Biochemist: A lone tryptophan sits beside an arginine in a loop of this site, which also takes in largely hydrophobic strands. The target is a ubiquitin-like domain-containing protein from Pooideae.

Its sequence is: MQIYVMETRARWTIALEVDSLDTIDEVKSKIQVKEGFPKVQQCLIFDNKQLDDGKFTLADHNIWRESTILLVLLQPSPTRGTTMRICVRTMDGKEIPLDVESSDTVDDVKMKIYEKDGTRPVQQRLIHEGIRLLDDYTLADYEIEKGDIRSSI

The starting minibinder, 72 residues long, is: NPLPNGTPREREKERLRQLIANTTMVLKILSSILSYMKKNGGDPEVIAVAEDDFDWNAEKLAQFKARAAALN

Predicted structure:
């Protein structure tokens, strides 16, 4: 069955394939595999209650298909597993390597480019696989996990 | 799914609508959880993080609503 995990700062839902007999610990392991958040930093919340015993199942909590579980991350700056290295290519052929997180907004990426290249964010147009990237969306919103981003200044 | 529908402006409106809906849902859930945990003696560290997440999402919601209004 499919459930949704809403991370409080990603502004989008994560679709997760689960079984109703999966334990909360197994659900946390699936989230860690998909998104890279360490299980010890994951606080899962459903129906106003923290799911704090990893031995109970989704069925024990009455969590069924299409349910939404809230994920609160206990560390304010997660730098684990969601960190990736991308390359930004400019129109003049310059390549700018960046360390980014899936939770970075496109504007955050533009600021990182500015710090390395000096081109102001308002002058930057970032494109990934033919799609113009909009400032307030995250890299996760565009499903960018690796590969090149192009700058059209 | 099929190809993206509508003009770039119409697609941006739809994406903002989805972001507004999701952020609003997160804020409602965080508000409910904070009320429950504060009343029932929840973990102070989880409460503090959830309060910071609420404030962050409230700021983002305001930004998304302003951007959506500018497209109308």
């Amino acid at each position: 069955m499919q459930i949704y995990v809403m991370e409080t700062r990603a502004r989008w839902t994560i679709a997760l394939e689960v079984d109703s007999l999966d334990t909360i610990d197994e659900v946390k392991s699936k989230i860690q595999v998909k998104e890279g958040f360490p299980k010890v930093q994951q606080c899962l919340i459903f129906d106003n209650k923290q799911l704090d015993d990893g031995k109970f199942t989704l069925a024990d909590h009455n969590i069924w298909r299409e349910s939404t579980i809230l994920l609160v991350l206990l560390q304010p700056s997660p730098t684990r597993g969601t960190t990736m290295r991308i390359c930004v290519r400019t129109m003049d052929g310059k390549e700018i390597p960046l360390d980014v997180e899936s939770s970075d907004t496109v504007d955050d990426v533009k600021m990182k480019i500015y710090e390395k290249d000096g081109t102001r964010p308002v002058q930057q147009r970032l494109i990934h696989e033919g799609i113009r990237l909009l400032d307030d969306y995250t890299l996760a919103d565009y499903e960018i996990e690796k590969g090149d981003i192009r700058s059209s200044i | 799914n099929p190809l993206p529908n509508g003009t770039p402006r119409e697609r941006e409106k739809e994406r903002l609508r989805q972001l507004i809906a999701n952020t609003t849902m997160v804020l409602k859930i965080l508000s409910s959880i904070l009320s429950y945990m504060k009343k029932n003696g929840g973990d102070p560290e989880v409460i503090a993080v959830a309060e910071d997440d609420f404030d962050w999402n409230a700021e983002k919601l305001a930004q998304f609503k302003a951007r959506a209004a500018a497209l109308n």

What are we judging the mutations on?

Structural biologist: The structures are predictions, and every outcome is computed from their interfaces rather than measured.

Biochemist: The first step is p.Leu30Val, in the binder's helix 1. What happens?

Structural biologist: Predicted binding is reduced. Leu30 rests against target Thr8, and the shorter, beta-branched valine may fill that space less well. The variant has no reliable pose, so its contacts are unknown.

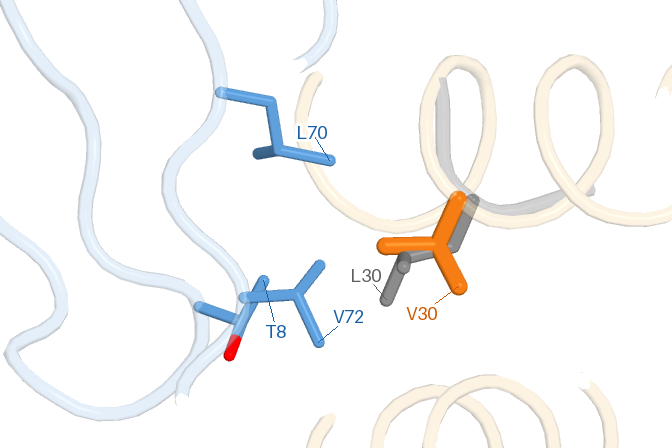
The p.Leu30Val variant laid onto the earlier pose, with the old side chain gray, the new one orange, and target Thr8, Leu70 and Val72 blue. Here and below, any dashes link polar atoms that lie close in one sampled model; the discussion ignores those that don't recur across predictions.

Biochemist: And p.Trp56Phe, in helix 2?

Structural biologist: Predicted binding is essentially unchanged. Tryptophan lies against target Arg9 and Arg11, while the smaller ring reaches only Arg9. Binder Asp53 also stops packing against Arg9, apparently at little cost.

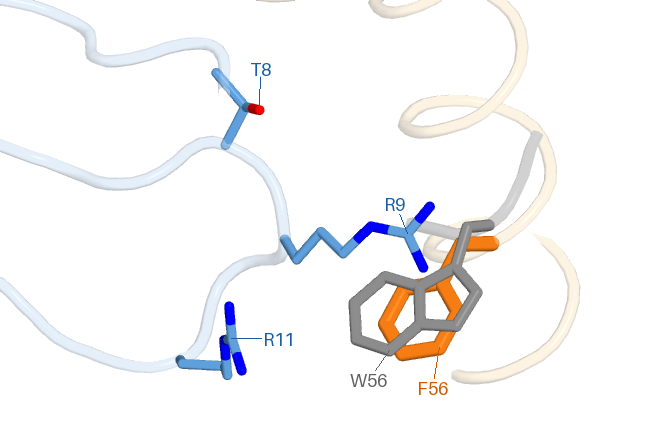
Close-up of p.Trp56Phe with target Thr8, Arg9 and Arg11.

Biochemist: What about p.Phe64Tyr, further along that helix?

Structural biologist: Predicted affinity stays about level. The pose shifts, but the ring meets target Arg11 with or without the hydroxyl.

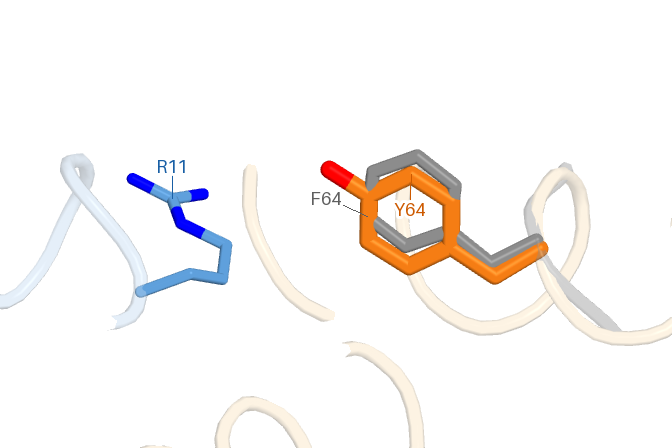
The p.Phe64Tyr mutation beside target Arg11, with the old binder laid onto the new pose.

Biochemist: How does p.Asp52Trp fare, also in helix 2?

Structural biologist: The modelled interface deteriorates. Asp52 only grazes target Arg9, and the variant cannot be placed with confidence. The bulky indole may be hard to accommodate, but the contacts don't explain the loss.

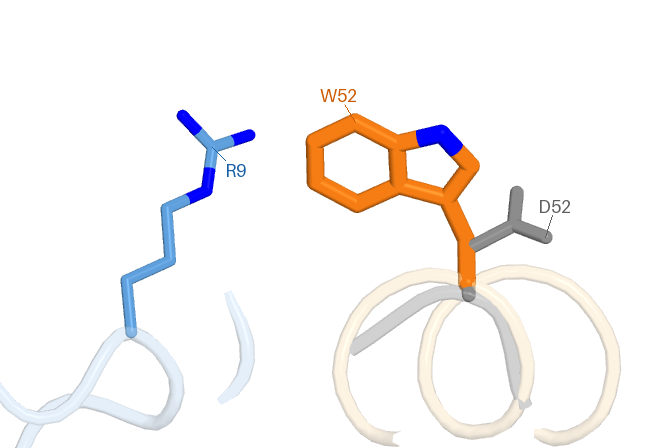
Close-up of p.Asp52Trp with target Arg9.

Biochemist: What do p.Leu19Pro and p.Ile29Met do together in helix 1?

Structural biologist: Predicted affinity increases greatly, and this variant replaces the start as the baseline. Leu19 brushes target Arg11, whereas proline makes no lasting contact. Binder position 29 sits against target Leu70 before and after. Flexible methionine may fit the strand better, or proline may alter the helix, but neither mutation can be credited alone. Meanwhile, binder Asp53 and Trp56 lose their packing against target Arg9 and Arg11, respectively.

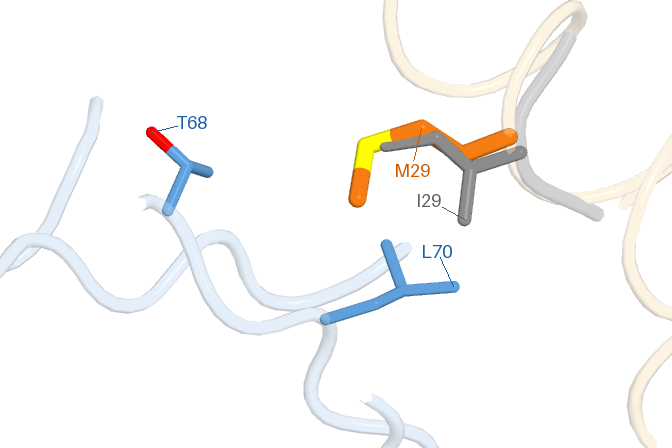
Close-up of p.Ile29Met with target Thr68 and Leu70.

Biochemist: On that baseline, what about p.Met25Glu in helix 1 with p.Asp53Ile in helix 2?

Structural biologist: Predicted binding is sharply reduced, and no dependable pose emerges. Met25 lies against target Met6 and Thr68, while Asp53 hydrogen-bonds to target Thr8 and forms a salt bridge with Arg9. A carboxylate beside the nonpolar Met6 could be costly, as could losing those polar links, but this step cannot separate the two.

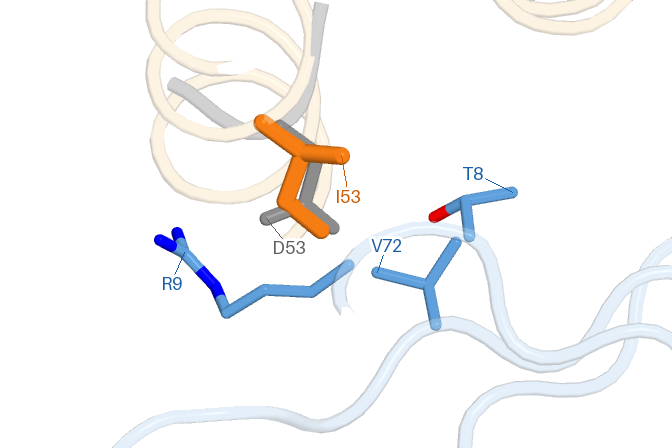
Close-up of p.Asp53Ile with target Thr8, Arg9 and Val72.

Biochemist: And p.Val49Leu, in helix 2?

Structural biologist: The modelled interface deteriorates badly. Valine nestles against target Val72, but leucine meets Leu74 instead. Binder Asn22 loses its hydrogen bond to the backbone of target Arg11, binder Phe64 leaves that arginine, and binder Glu45 leaves Leu74. The longer side chain may nudge the whole binder out of place.

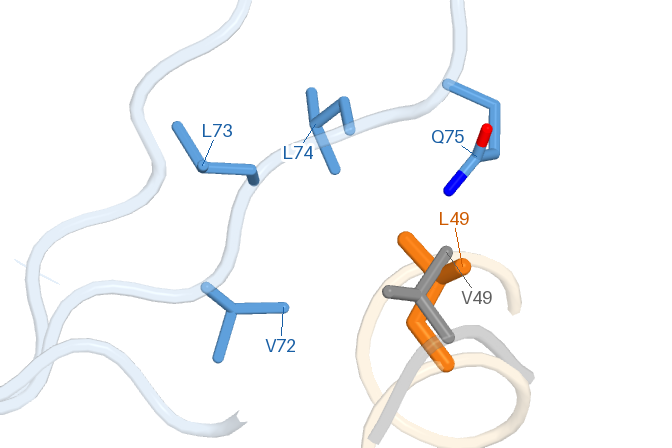
Close-up of p.Val49Leu with target Val72, Leu73, Leu74 and Gln75.

Biochemist: What comes of p.Ile33Val, in helix 1?

Structural biologist: Predicted binding is improved, so Val33 joins the baseline. It keeps isoleucine's contacts with target Ile45 and Asn48, and its backbone now hydrogen-bonds to Asn48. Trimming one carbon may let the helix settle closer, although binder Glu45 loses touch with target Leu74.

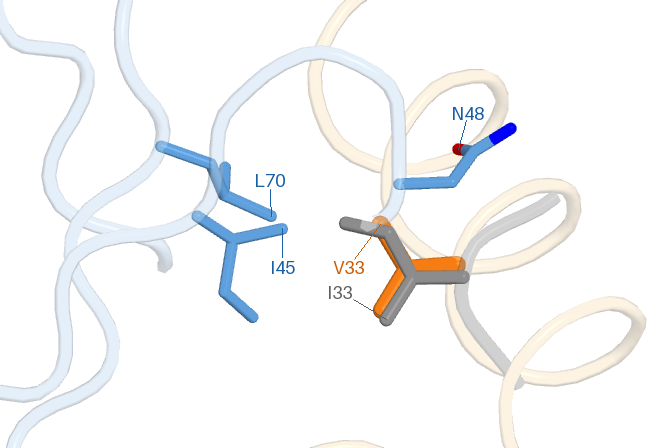
Close-up of p.Ile33Val with target Ile45, Asn48 and Leu70.

Biochemist: How about p.Tyr36His in helix 1, paired with p.Asp53Thr?

Structural biologist: Predicted affinity decreases steeply. Tyr36 covers target Asn48 and Lys49; histidine keeps Asn48 and hydrogen-bonds to its backbone, but gives up Lys49. Thr53 loses the hydrogen bond to target Thr8 and trades the Arg9 salt bridge for a hydrogen bond. Binder Leu30 also leaves Thr8, and contacts around target Arg11 rearrange. Either mutation, or both, could be responsible.

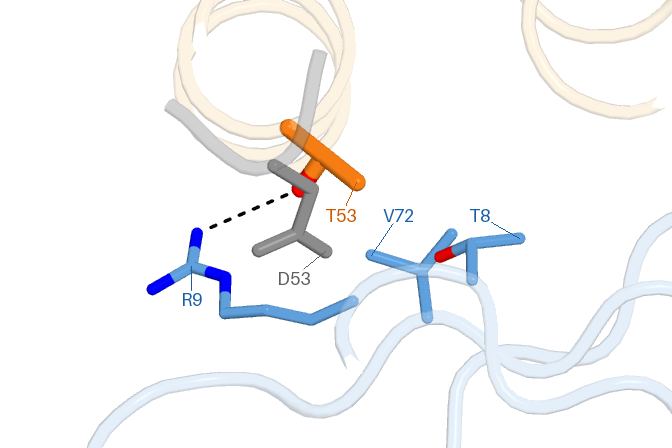
Close-up of p.Asp53Thr with target Thr8, Arg9 and Val72.

Biochemist: And p.Asp53Val with p.Trp56Phe?

Structural biologist: Predicted binding is about unchanged. Val53 touches target Thr8 and Arg9 without aspartate's polar bonds, and Phe56 stays on Arg9. Target Arg11 gains hydrogen bonds from binder Thr23 and Asn57 while losing binder Asn22, which may compensate. The salt bridge looks dispensable here.

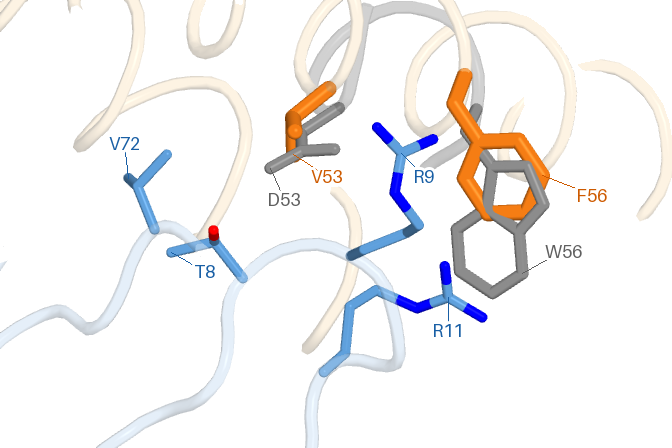
Close-up of p.Asp53Val and p.Trp56Phe with target Thr8, Arg9, Arg11 and Val72.

Biochemist: What does p.Asp53Asn do alone?

Structural biologist: The modelled interface holds steady. The neutral amide keeps the hydrogen bond to target Thr8 and leans on Arg9 without a salt bridge, again suggesting that the charge is optional. The baseline retains aspartate.

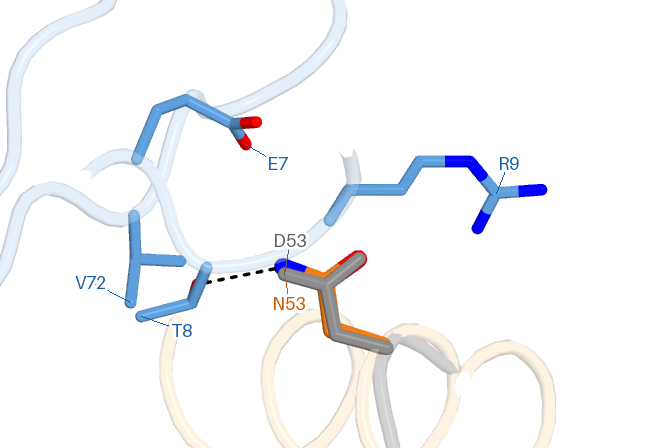
The p.Asp53Asn mutation with target Glu7, Thr8, Arg9 and Val72, the old binder laid onto the new pose.

Biochemist: What about p.Val33Gly with p.Asp52Val?

Structural biologist: Predicted binding is greatly reduced. Glycine loses target Ile45 and scarcely reaches Asn48, and the hydrogen bonds from binder positions 32 and 33 to Asn48 disappear. Val52 skims target Arg9 just as aspartate does. I suspect glycine, which removes packing and tends to loosen helices, though it isn't tested alone.

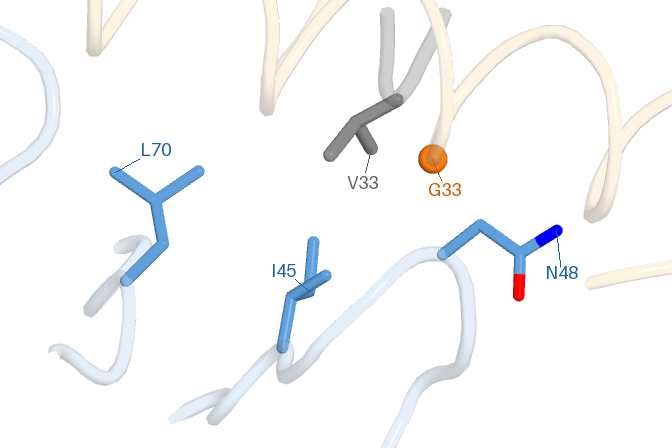
Close-up of p.Val33Gly with target Ile45, Asn48 and Leu70.

Biochemist: And p.Asp52Thr by itself?

Structural biologist: Predicted affinity hardly moves. Threonine, like aspartate, only brushes target Arg9, as suits a peripheral position. Binder Glu45 regains target Leu74 without evident benefit.

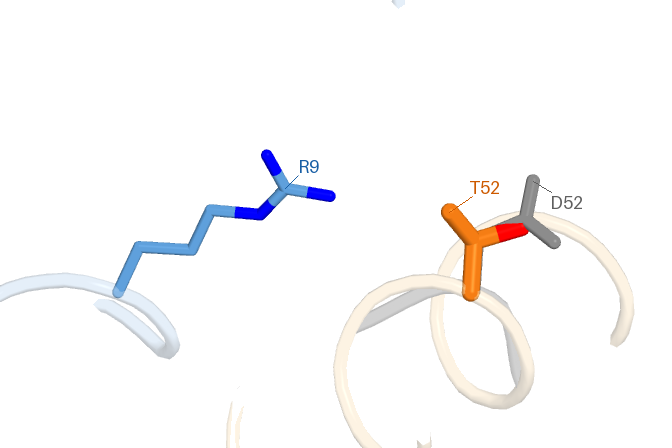
Close-up of p.Asp52Thr with target Arg9.

Biochemist: How does p.Asp53Glu compare with the baseline?

Structural biologist: It leaves predicted binding much the same. Glutamate preserves the hydrogen bond to target Thr8 and the salt bridge with Arg9. Its extra length adds packing against Arg9 but brings its charge near target Glu7, and those effects may cancel.

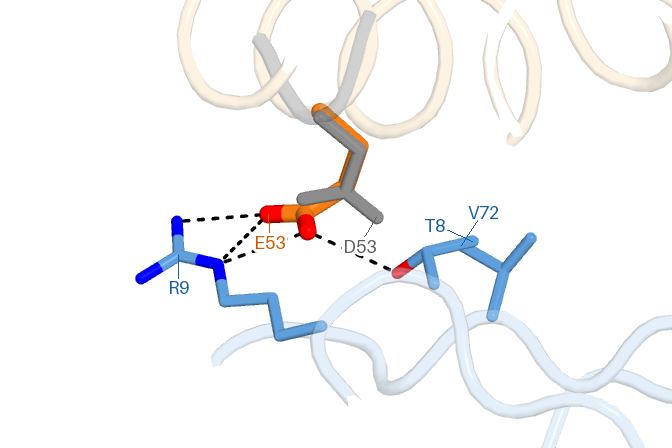
Close-up of p.Asp53Glu with target Thr8, Arg9 and Val72.

Biochemist: Back in helix 1, what about p.Met25Arg?

Structural biologist: Predicted binding is effectively unchanged. Arginine lies against target Met6 as methionine does, presumably through its aliphatic stem. An added hydrogen bond to target Thr68 brings no clear gain, so Met25 stays.

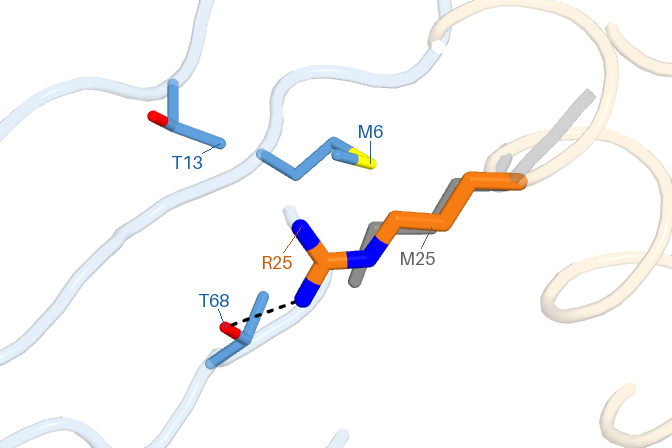
Close-up of p.Met25Arg with target Met6, Thr13 and Thr68.

Biochemist: And p.Asn22His, a turn earlier?

Structural biologist: The modelled interface improves, giving a new baseline. Asn22 touches target Arg11 and hydrogen-bonds to its backbone. Histidine bonds to the backbone of target Ala10 instead and rests against both Arg11 and the tryptophan, Trp12. A ring that can both pack and hydrogen-bond plausibly suits this loop. Target Met6 also exchanges its contact with binder Val26 for one with Met29.

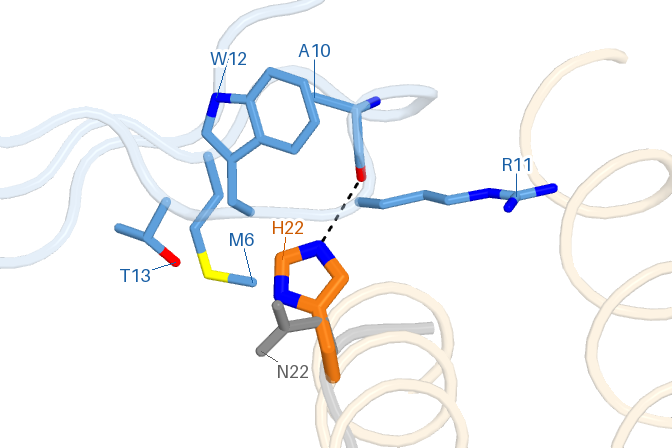
Close-up of p.Asn22His with target Met6, Ala10, Arg11, Trp12 and Thr13.

Biochemist: What happens with p.Asp52Met?

Structural biologist: There is no real change in predicted affinity. Methionine makes the same glancing contact with target Arg9 as aspartate, and the baseline stands.

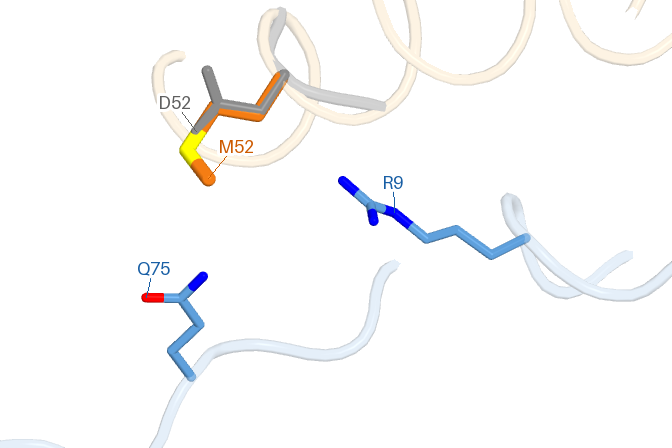
Close-up of p.Asp52Met with target Arg9 and Gln75.

Biochemist: Which design ranks best overall?

Structural biologist: The one carrying p.Leu19Pro, p.Asn22His, p.Ile29Met and p.Ile33Val. Its predicted binding is greatly improved over the start, and its interface is modelled with confidence.

Its sequence is: NPLPNGTPREREKERLRQPIAHTTMVLKMLSSVLSYMKKNGGDPEVIAVAEDDFDWNAEKLAQFKARAAALN

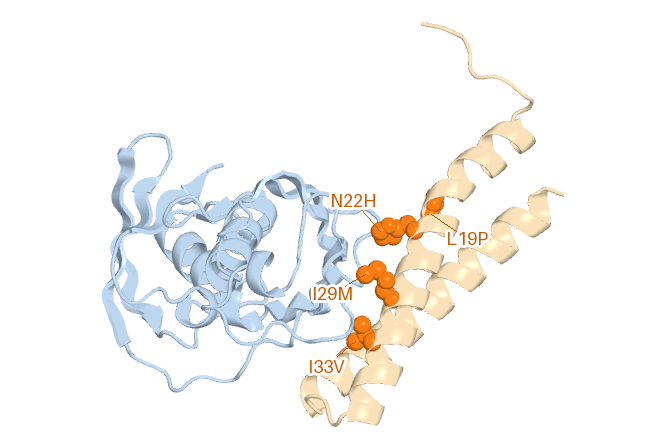
The whole final complex, with the target pale blue, the binder pale orange, and side chains that differ from the start as orange spheres.

Biochemist: So what does this target want from a binder?

Structural biologist: The predictions favor closely sized nonpolar side chains over the strands: binder Met29 on target Met6, Thr68 and Leu70, Val33 on target Ile45, Val46 on target Cys43, and Val49 on target Val72 and Leu74. The gain with Met29 is seen only alongside Pro19. At the loops, they favor binder His22 against target Ala10 to Trp12, Leu30 on target Thr8, and Ser32 and Tyr36 around target Asn48.

Other binder positions are more forgiving. Position 25 takes methionine or arginine, and 56 and 64 each accept another aromatic ring. Position 53 takes aspartate, asparagine or glutamate, or valine alongside Phe56, while 52 accepts threonine or methionine.

The predictions argue against valine at 30, leucine at 49 and tryptophan at 52. They also disfavor Glu25 with Ile53, His36 with Thr53, and Gly33 with Val52, though those verdicts apply only to the pairs.